Target, a cyclophilin-like domain-containing protein from Pseudomonadota: MTHLIEISTNQSRHSVTAALRLDLPQDVIDTFLAATEQPLRMAVDHTMSTGDYFLSRGRPPRHPVQAGSQATPFGGVPVLLSRLKAGDVLYSGGNDMSFAYGPHITEPLVARGPVLARVPVEQLDAFWTFGRDVWEASYRKHELSIITVVRKGA

Starting binder, a 124-residue nanobody (VHH): QVQLQESGGGLVQAGGSLRLSCAASEHTYSDYATGWFRQAPGKEREFVAAINRSGSYTYYADSVKGRFTISRDNAKRTQYLQMSSLKPEDTAVYYCAAAAYMFDVSSESFWEYWGQGTQVTVSS

Folding the sequences together gives this model.
């Protein structure tokens, strides 16, 4: 019954898996399943003031679906960034996702969509390193980071 | 920091019923999914039941389906496990757990807070 996603980046040797949330509305799940029929590739849109958190965006879908915003989060249920835990993976609708890779998230903002999945505790060190590698790519190496999300098993 | 306290454990005859309660110390309790695990002597702790924060999703281990019912009263910040048709193999320490969301409910690694446990003993 448990569905997994694998999360990887061109910037890190560390990939992680996350378990999909069981208690999501079906329309949120269906939108995500459509976005991930093929591997979902997203460029990082990292906001440095947020701490251990970054946004990523894919190409607009062929059949446009409104992505969530802070004012109108995808799925309609607001989630405060300050309530996220390390390991949280969020879905903003469309081809957009975000990642809480560590515990220090400083922005008092509303996420653009719900928590979709969680990286298990035994992978959190790898996930933190993953997020730090993305940070280094942006601010030290000035390189584009691509995040790839693949559904595993069905 | 959610603190969870179980109550209602005890000794019961096979075929009997028992109701466990899990109360939270924090009014933020309504923000959490909750569940039950149990651990028999010499065995790994295993999933029993879970309920999300609104009560709209429930999950049960196959071994307890039809016999156990999980419910919650958010106004009282309390979750309940009604156990019926109890069997000696249900003998265990029962632990309440909480998490913001329901991921893999059967895996301990997705549960964030734990109670100290309450003993349930089912005699033949």

The site on the target comprised a strand and loop from A19 to P25, a stretch from V115 to E122 that ran through a strand into a helix, and the loop residues T2 and K85. The nanobody met target L22, D23 and L24 with CDR2 and reached across the site with CDR3. Residues are numbered sequentially along each chain.

All structures and effects on binding described here were computed, not measured. Each trial was compared with the baseline, the best design up to that point.

## Trial 1: A33S and M102L

Binder A33, in CDR1, had no steady contact with the target. M102, in CDR3, made a backbone-to-backbone hydrogen bond with target L22 and lay against D23. The pair was predicted to be beneficial and became the baseline. S33 grazed D23, while L102 kept both methionine contacts and added a backbone hydrogen bond to D23. That bond may explain the gain, although neither change was tested alone.

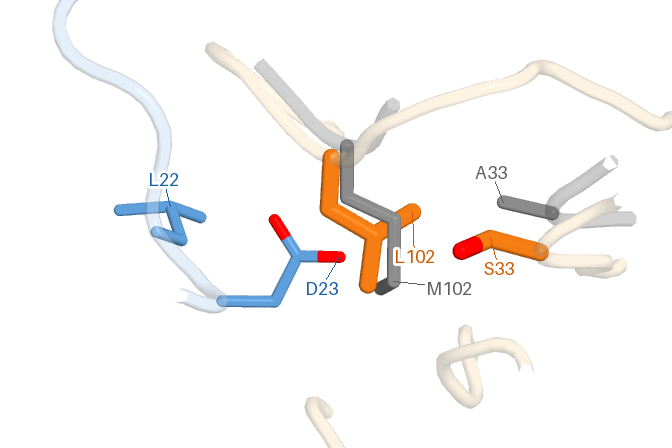
A33S and M102L near target L22 and D23, with old side chains in gray, new ones in orange and target residues in blue. Each close-up shows one of several predicted models, with close polar atoms joined by dashes; the text goes by what most predictions agree on, which may be fewer bonds.

## Trial 2: V105Y and F110L

In CDR3, V105 brushed target L22, and F110 rested on target A19, R118 and P120. The combination was computed to be strongly unfavorable and gave no reliable pose. Leucine may have covered the patch less well than a flat ring, or tyrosine may have been too bulky at 105.

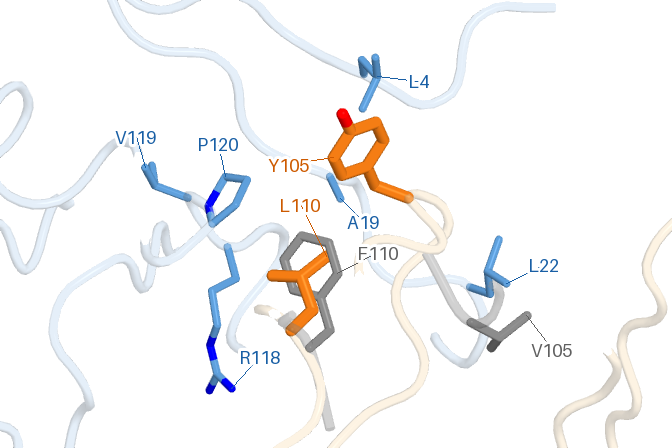
V105Y and F110L with target A19, L22, R118 and P120.

## Trial 3: S109K and E112Q

Binder S109, in CDR3, hydrogen-bonded to target E122, and nearby E112 formed salt bridges with target K85 and R118. The variant came out behind in the prediction, with its placement uncertain. Both changes made the loop more positive, which plausibly suited the two basic target residues poorly.

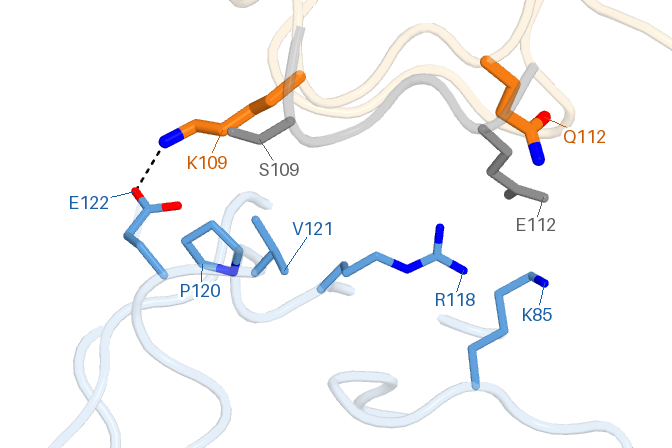
S109K and E112Q with target K85, R118 and E122.

## Trial 4: E112L

Here binder E112, which lay against target K85 and paired with both K85 and R118, was changed alone. Leucine was expected to reduce affinity sharply. No dependable pose emerged, but a hydrocarbon side chain cannot form salt bridges, so the loss of the carboxylate was the likely cause.

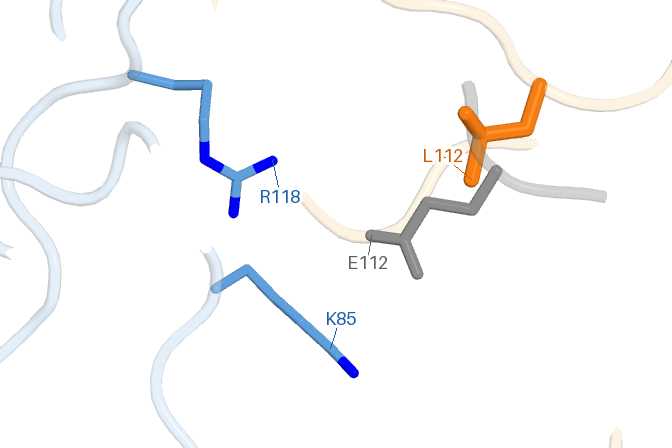
E112L with target K85 and R118.

## Trial 5: S33N

Binder S33 made only glancing contact with target D23. Asparagine was predicted to be neutral, and serine was kept. N33 hydrogen-bonded to D23, but binder N52 and Y57 lost their packing on that residue, and Y57 lost its bond to the backbone of target L24. The gain and the losses apparently cancelled.

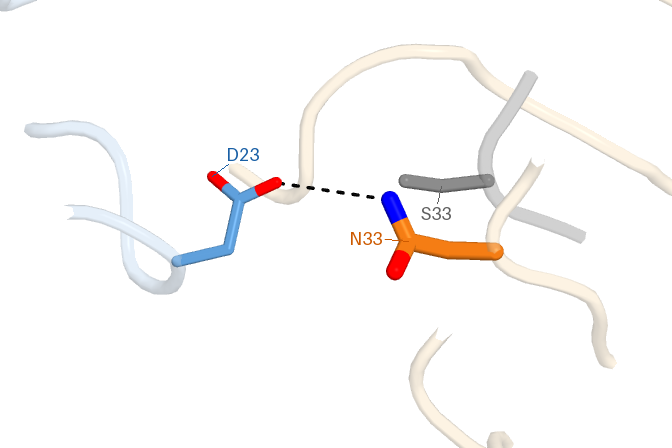
S33N with target D23.

## Trial 6: F103L and E112Y

F103, in CDR3, lay across target A19, R21, V115, A117 and R118, while binder E112 paired with target K85 and R118. This variant fell far behind in the prediction and could not be placed with confidence. Since replacing E112 alone had already been costly, the result did not establish how much the F103 ring mattered.

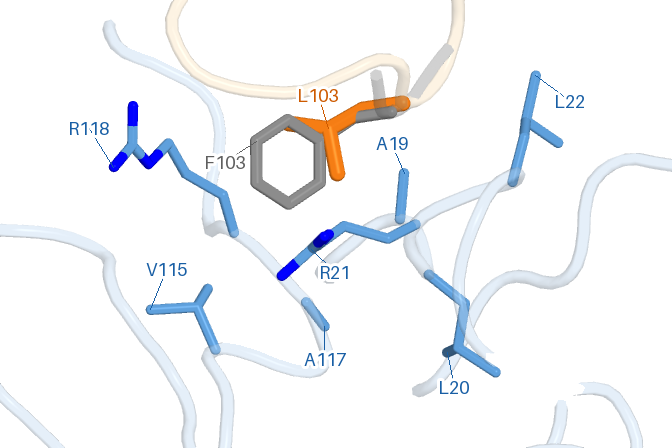
F103L with target A19, R21, V115, A117 and R118.

## Trial 7: D104E and F110M

In the baseline, CDR3 residue D104 just reached target A19, and F110 covered A19, R118 and P120. Together the changes were predicted to be highly deleterious, and the pose was uncertain. Flexible methionine may have been a poor substitute for the ring, though the longer acid at 104 could also have contributed.

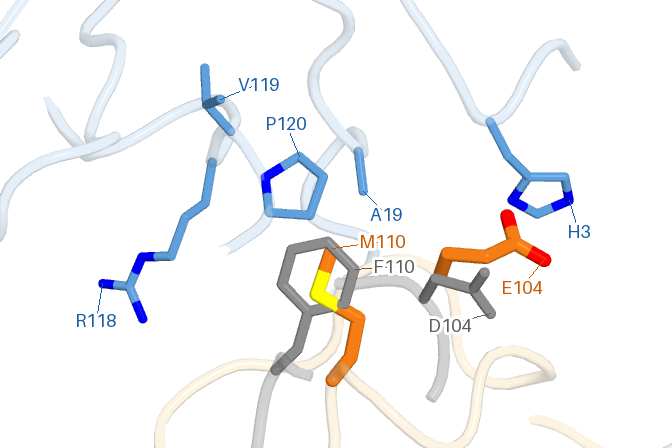
D104E and F110M with target H3, A19, R118 and P120.

## Trial 8: Y101D

Y101, in CDR3, packed against target R21 and V115. Aspartate was computed to be very unfavorable and left no trustworthy pose. Although its charge complements arginine, it offers little surface to valine or to the arginine's hydrocarbon stem, and this lost packing probably dominated.

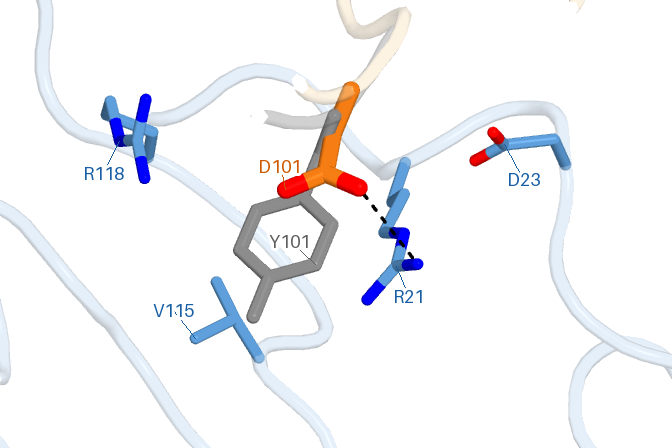
Y101D with target R21, D23, V115 and R118.

## Trial 9: Y101R

The same binder tyrosine, lying on target R21 and V115, was next given a positive charge. A large drop in affinity was expected, again without a settled pose. Repulsion from R21 was possible, but the poor showing of both charges pointed more simply to the missing ring.

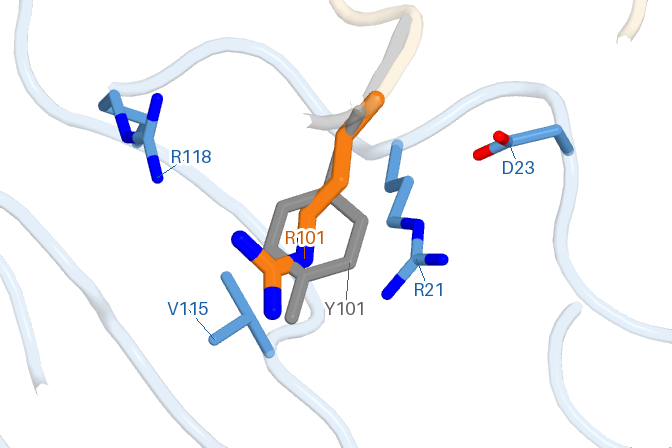
Y101R with target R21, D23, V115 and R118.

## Trial 10: F110R

Binder F110, seated on target A19, R118 and P120, was replaced alone. The change was predicted to be severely deleterious, and the binder had no reliable placement. Arginine would bring a charge onto a largely nonpolar patch and next to another arginine, so the result suggested that F110 mattered in its own right.

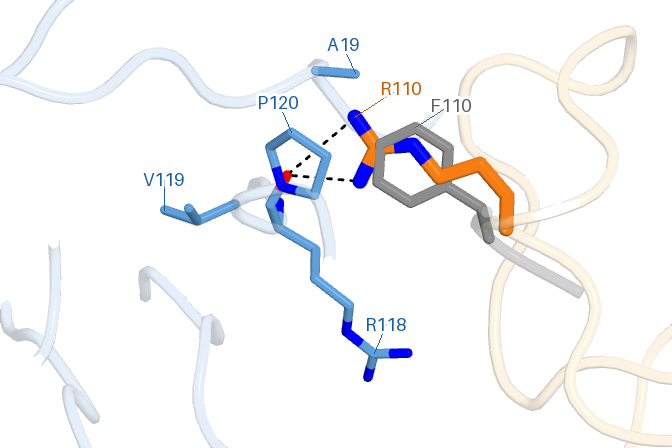
F110R with target A19, R118 and P120.

## Trial 11: Y101H

Histidine replaced the binder tyrosine that covered target R21 and V115. It came out behind in the prediction, though by less than aspartate or arginine. The pose remained doubtful, but a smaller, more polar ring may have preserved part of the packing.

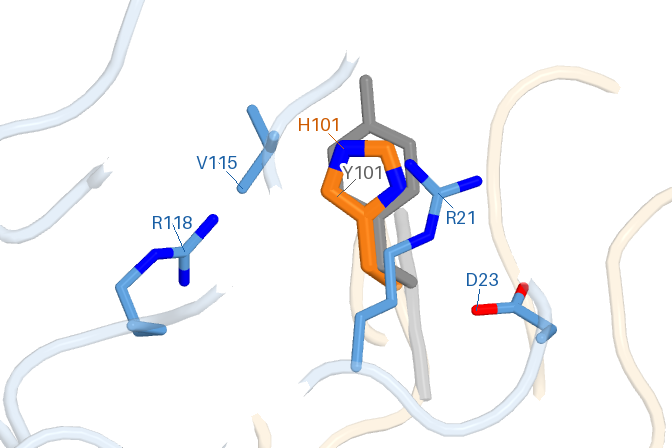
Y101H with target R21, D23, V115 and R118.

## Trial 12: N52K

N52, in CDR2, sat against target D23. Lysine was computed to be strongly unfavorable and yielded no credible pose. Despite the opposite charges, its long side chain may not have fitted where binder Y57 and L102 also pressed on D23.

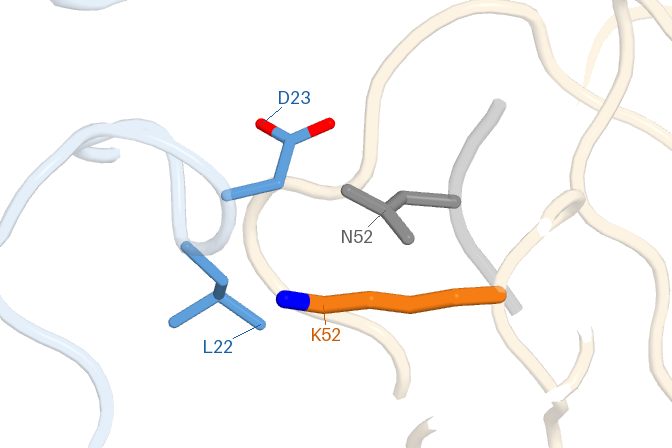
N52K with target L22 and D23.

## Trial 13: L102E

Binder L102 packed on target D23 and used its backbone to hydrogen-bond with L22 and D23. Glutamate was expected to reduce affinity greatly, and no firm pose was obtained. An acid so close to D23 would probably be repelled, which could also disturb the backbone bonds.

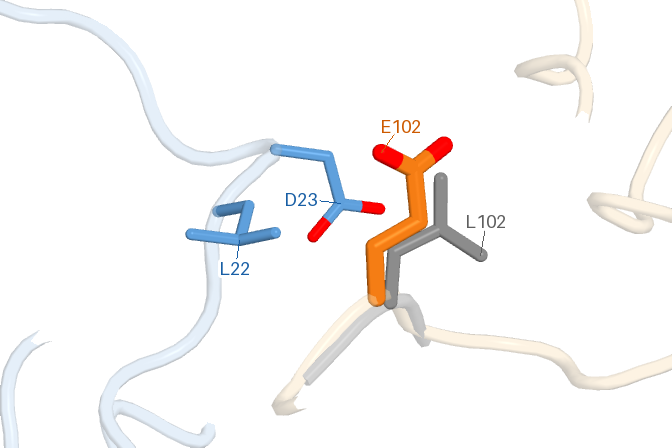
L102E with target L22 and D23.

## Trial 14: A100D

A100, in CDR3, had no stable contact with the target. The variant came out far ahead in the prediction and became the baseline. D100 formed salt bridges with target K85 and R118. Binder E112 gave up its bridge to R118 but kept the one to K85, and a like-charge approach between binder R53 and target R21 disappeared. The gain most likely came from offering the basic pair a second carboxylate without giving up any packing.

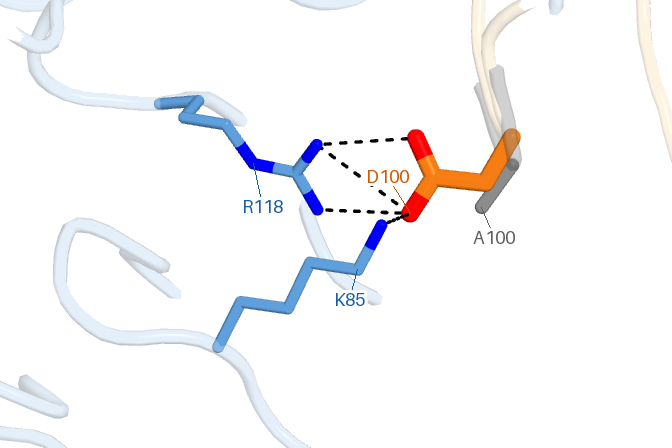
A100D with target K85 and R118.

## Trial 15: Y59R and L102W

Y59, in CDR2, packed on target L22 and hydrogen-bonded to its backbone, while binder L102 held L22 and D23. The pair was predicted to be strongly deleterious. R59 merely grazed target M1, and W102 kept the bond to L22 and the packing on D23 but lost the backbone bond to D23. Binder N52 left D23, Y57 lost its bond to target L24, and binder R53 again approached target R21. Either change might have loosened the hold on this loop.

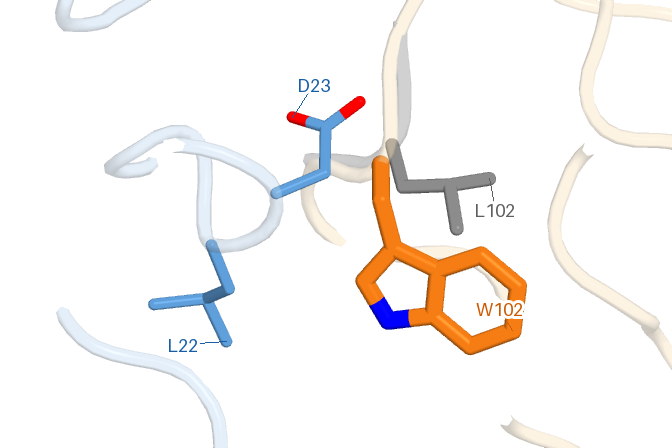
L102W with target L22 and D23.

## Trial 16: V105Y and F110M

Binder V105 lightly touched target L22, and F110 lay on target A19, R118 and P120. These changes were computed to be very unfavorable. Y105 packed against L22, but M110 kept only a faint contact with A19, and binder S109 lost its hydrogen bond to target E122. As in the other variants lacking F110, the missing ring was a likely cause, though Y105 was never assessed alone.

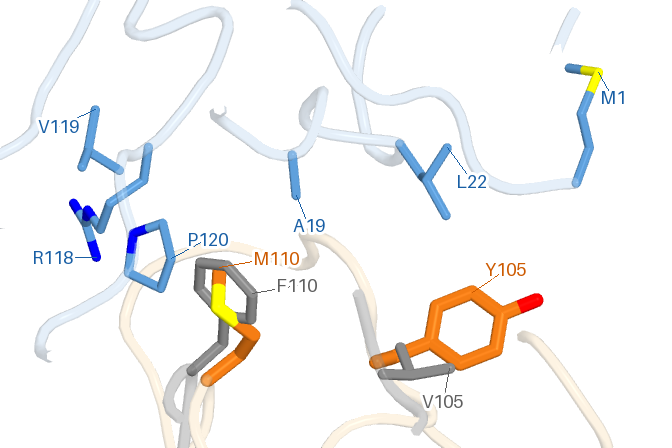
V105Y and F110M with target A19, L22, R118 and P120.

## Trial 17: T58I

T58, in CDR2, made no lasting contact with the target. Isoleucine was expected to enhance affinity and joined the baseline. I58 had no steady contact either, so the contacts did not explain the gain. An indirect effect on its binder neighbors Y57 and Y59 was conceivable.

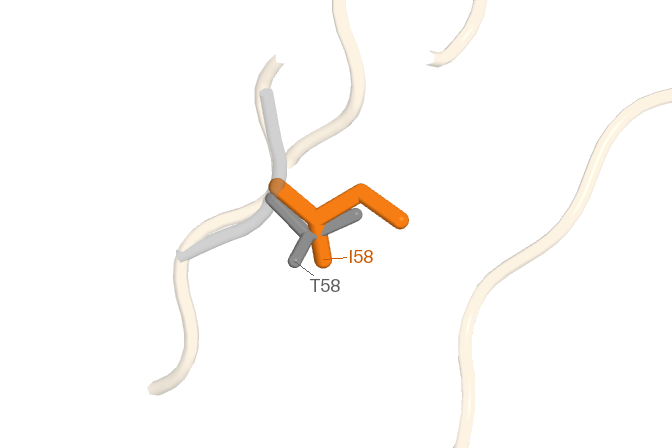
T58I, with no target residue close enough to be drawn.

## Trial 18: Y101D

Aspartate was tried again in place of the tyrosine on target R21 and V115, now in a binder carrying D100 and I58. It was predicted to be deleterious, though less so than before. D101 packed on R21 and formed a salt bridge with it, but lost V115 and lay near the like-charged target D23. Binder N52 gained a hydrogen bond to D23, and Y57 and L102 gained packing on target L22. However, Y57 lost its bond to target L24, and Y59 lost both contacts with L22. The salt bridge apparently could not make up for the ring.

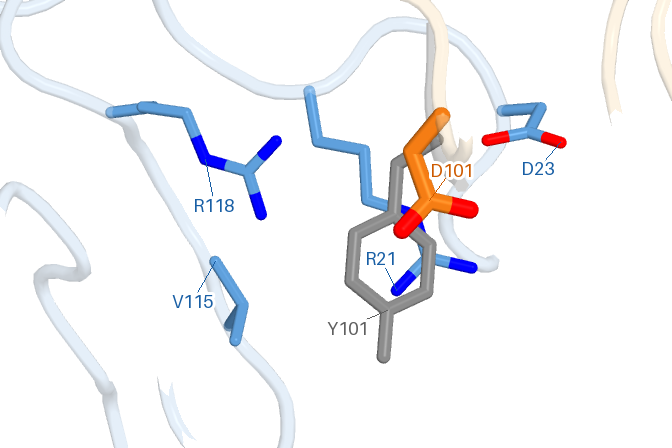
Y101D with target R21, D23, V115 and R118.

## What the target asks of a binder

The best design was that of trial 17, carrying A33S, T58I, A100D and M102L. It came out far ahead of the starting nanobody in the prediction, with a confidently modelled interface.

Its sequence: QVQLQESGGGLVQAGGSLRLSCAASEHTYSDYSTGWFRQAPGKEREFVAAINRSGSYIYYADSVKGRFTISRDNAKRTQYLQMSSLKPEDTAVYYCAAADYLFDVSSESFWEYWGQGTQVTVSS

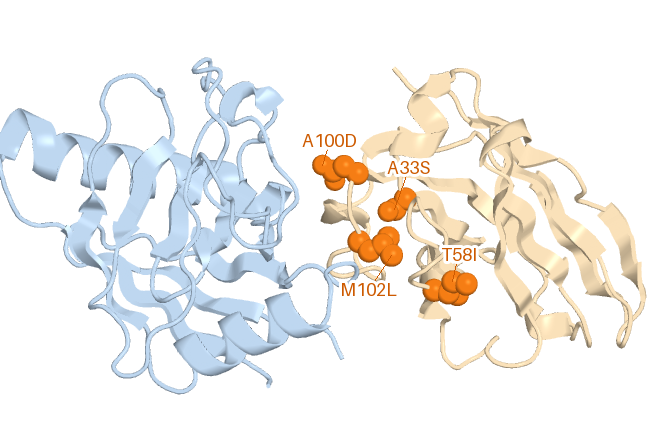
The final complex, with the target in pale blue, the binder in pale orange and side chains that differ from the start as orange spheres.

The predictions favored acids at binder positions 100 and 112, facing target K85 and R118. They also favored keeping CDR3's aromatic rings, with Y101 on target R21 and V115 and F110 on target A19, R118 and P120. F103 had the broadest contacts, although it was never changed alone.

Along target L22 to L24, the preferred arrangement combined packing with backbone hydrogen bonds, supplied by binder Y57, Y59 and leucine at 102, with compact N52 beside target D23. Binder S109 added a hydrogen bond to target E122. Serine and asparagine served about equally at 33, and isoleucine was preferred to threonine at 58 for no evident reason.

The predictions argued against removing the acid at 112, placing an acid at 102 or lysine at 52, and trading the rings at 101 or 110 for charged side chains. An added charge was favored where it met opposite charges from a previously unused position and left the existing packing intact.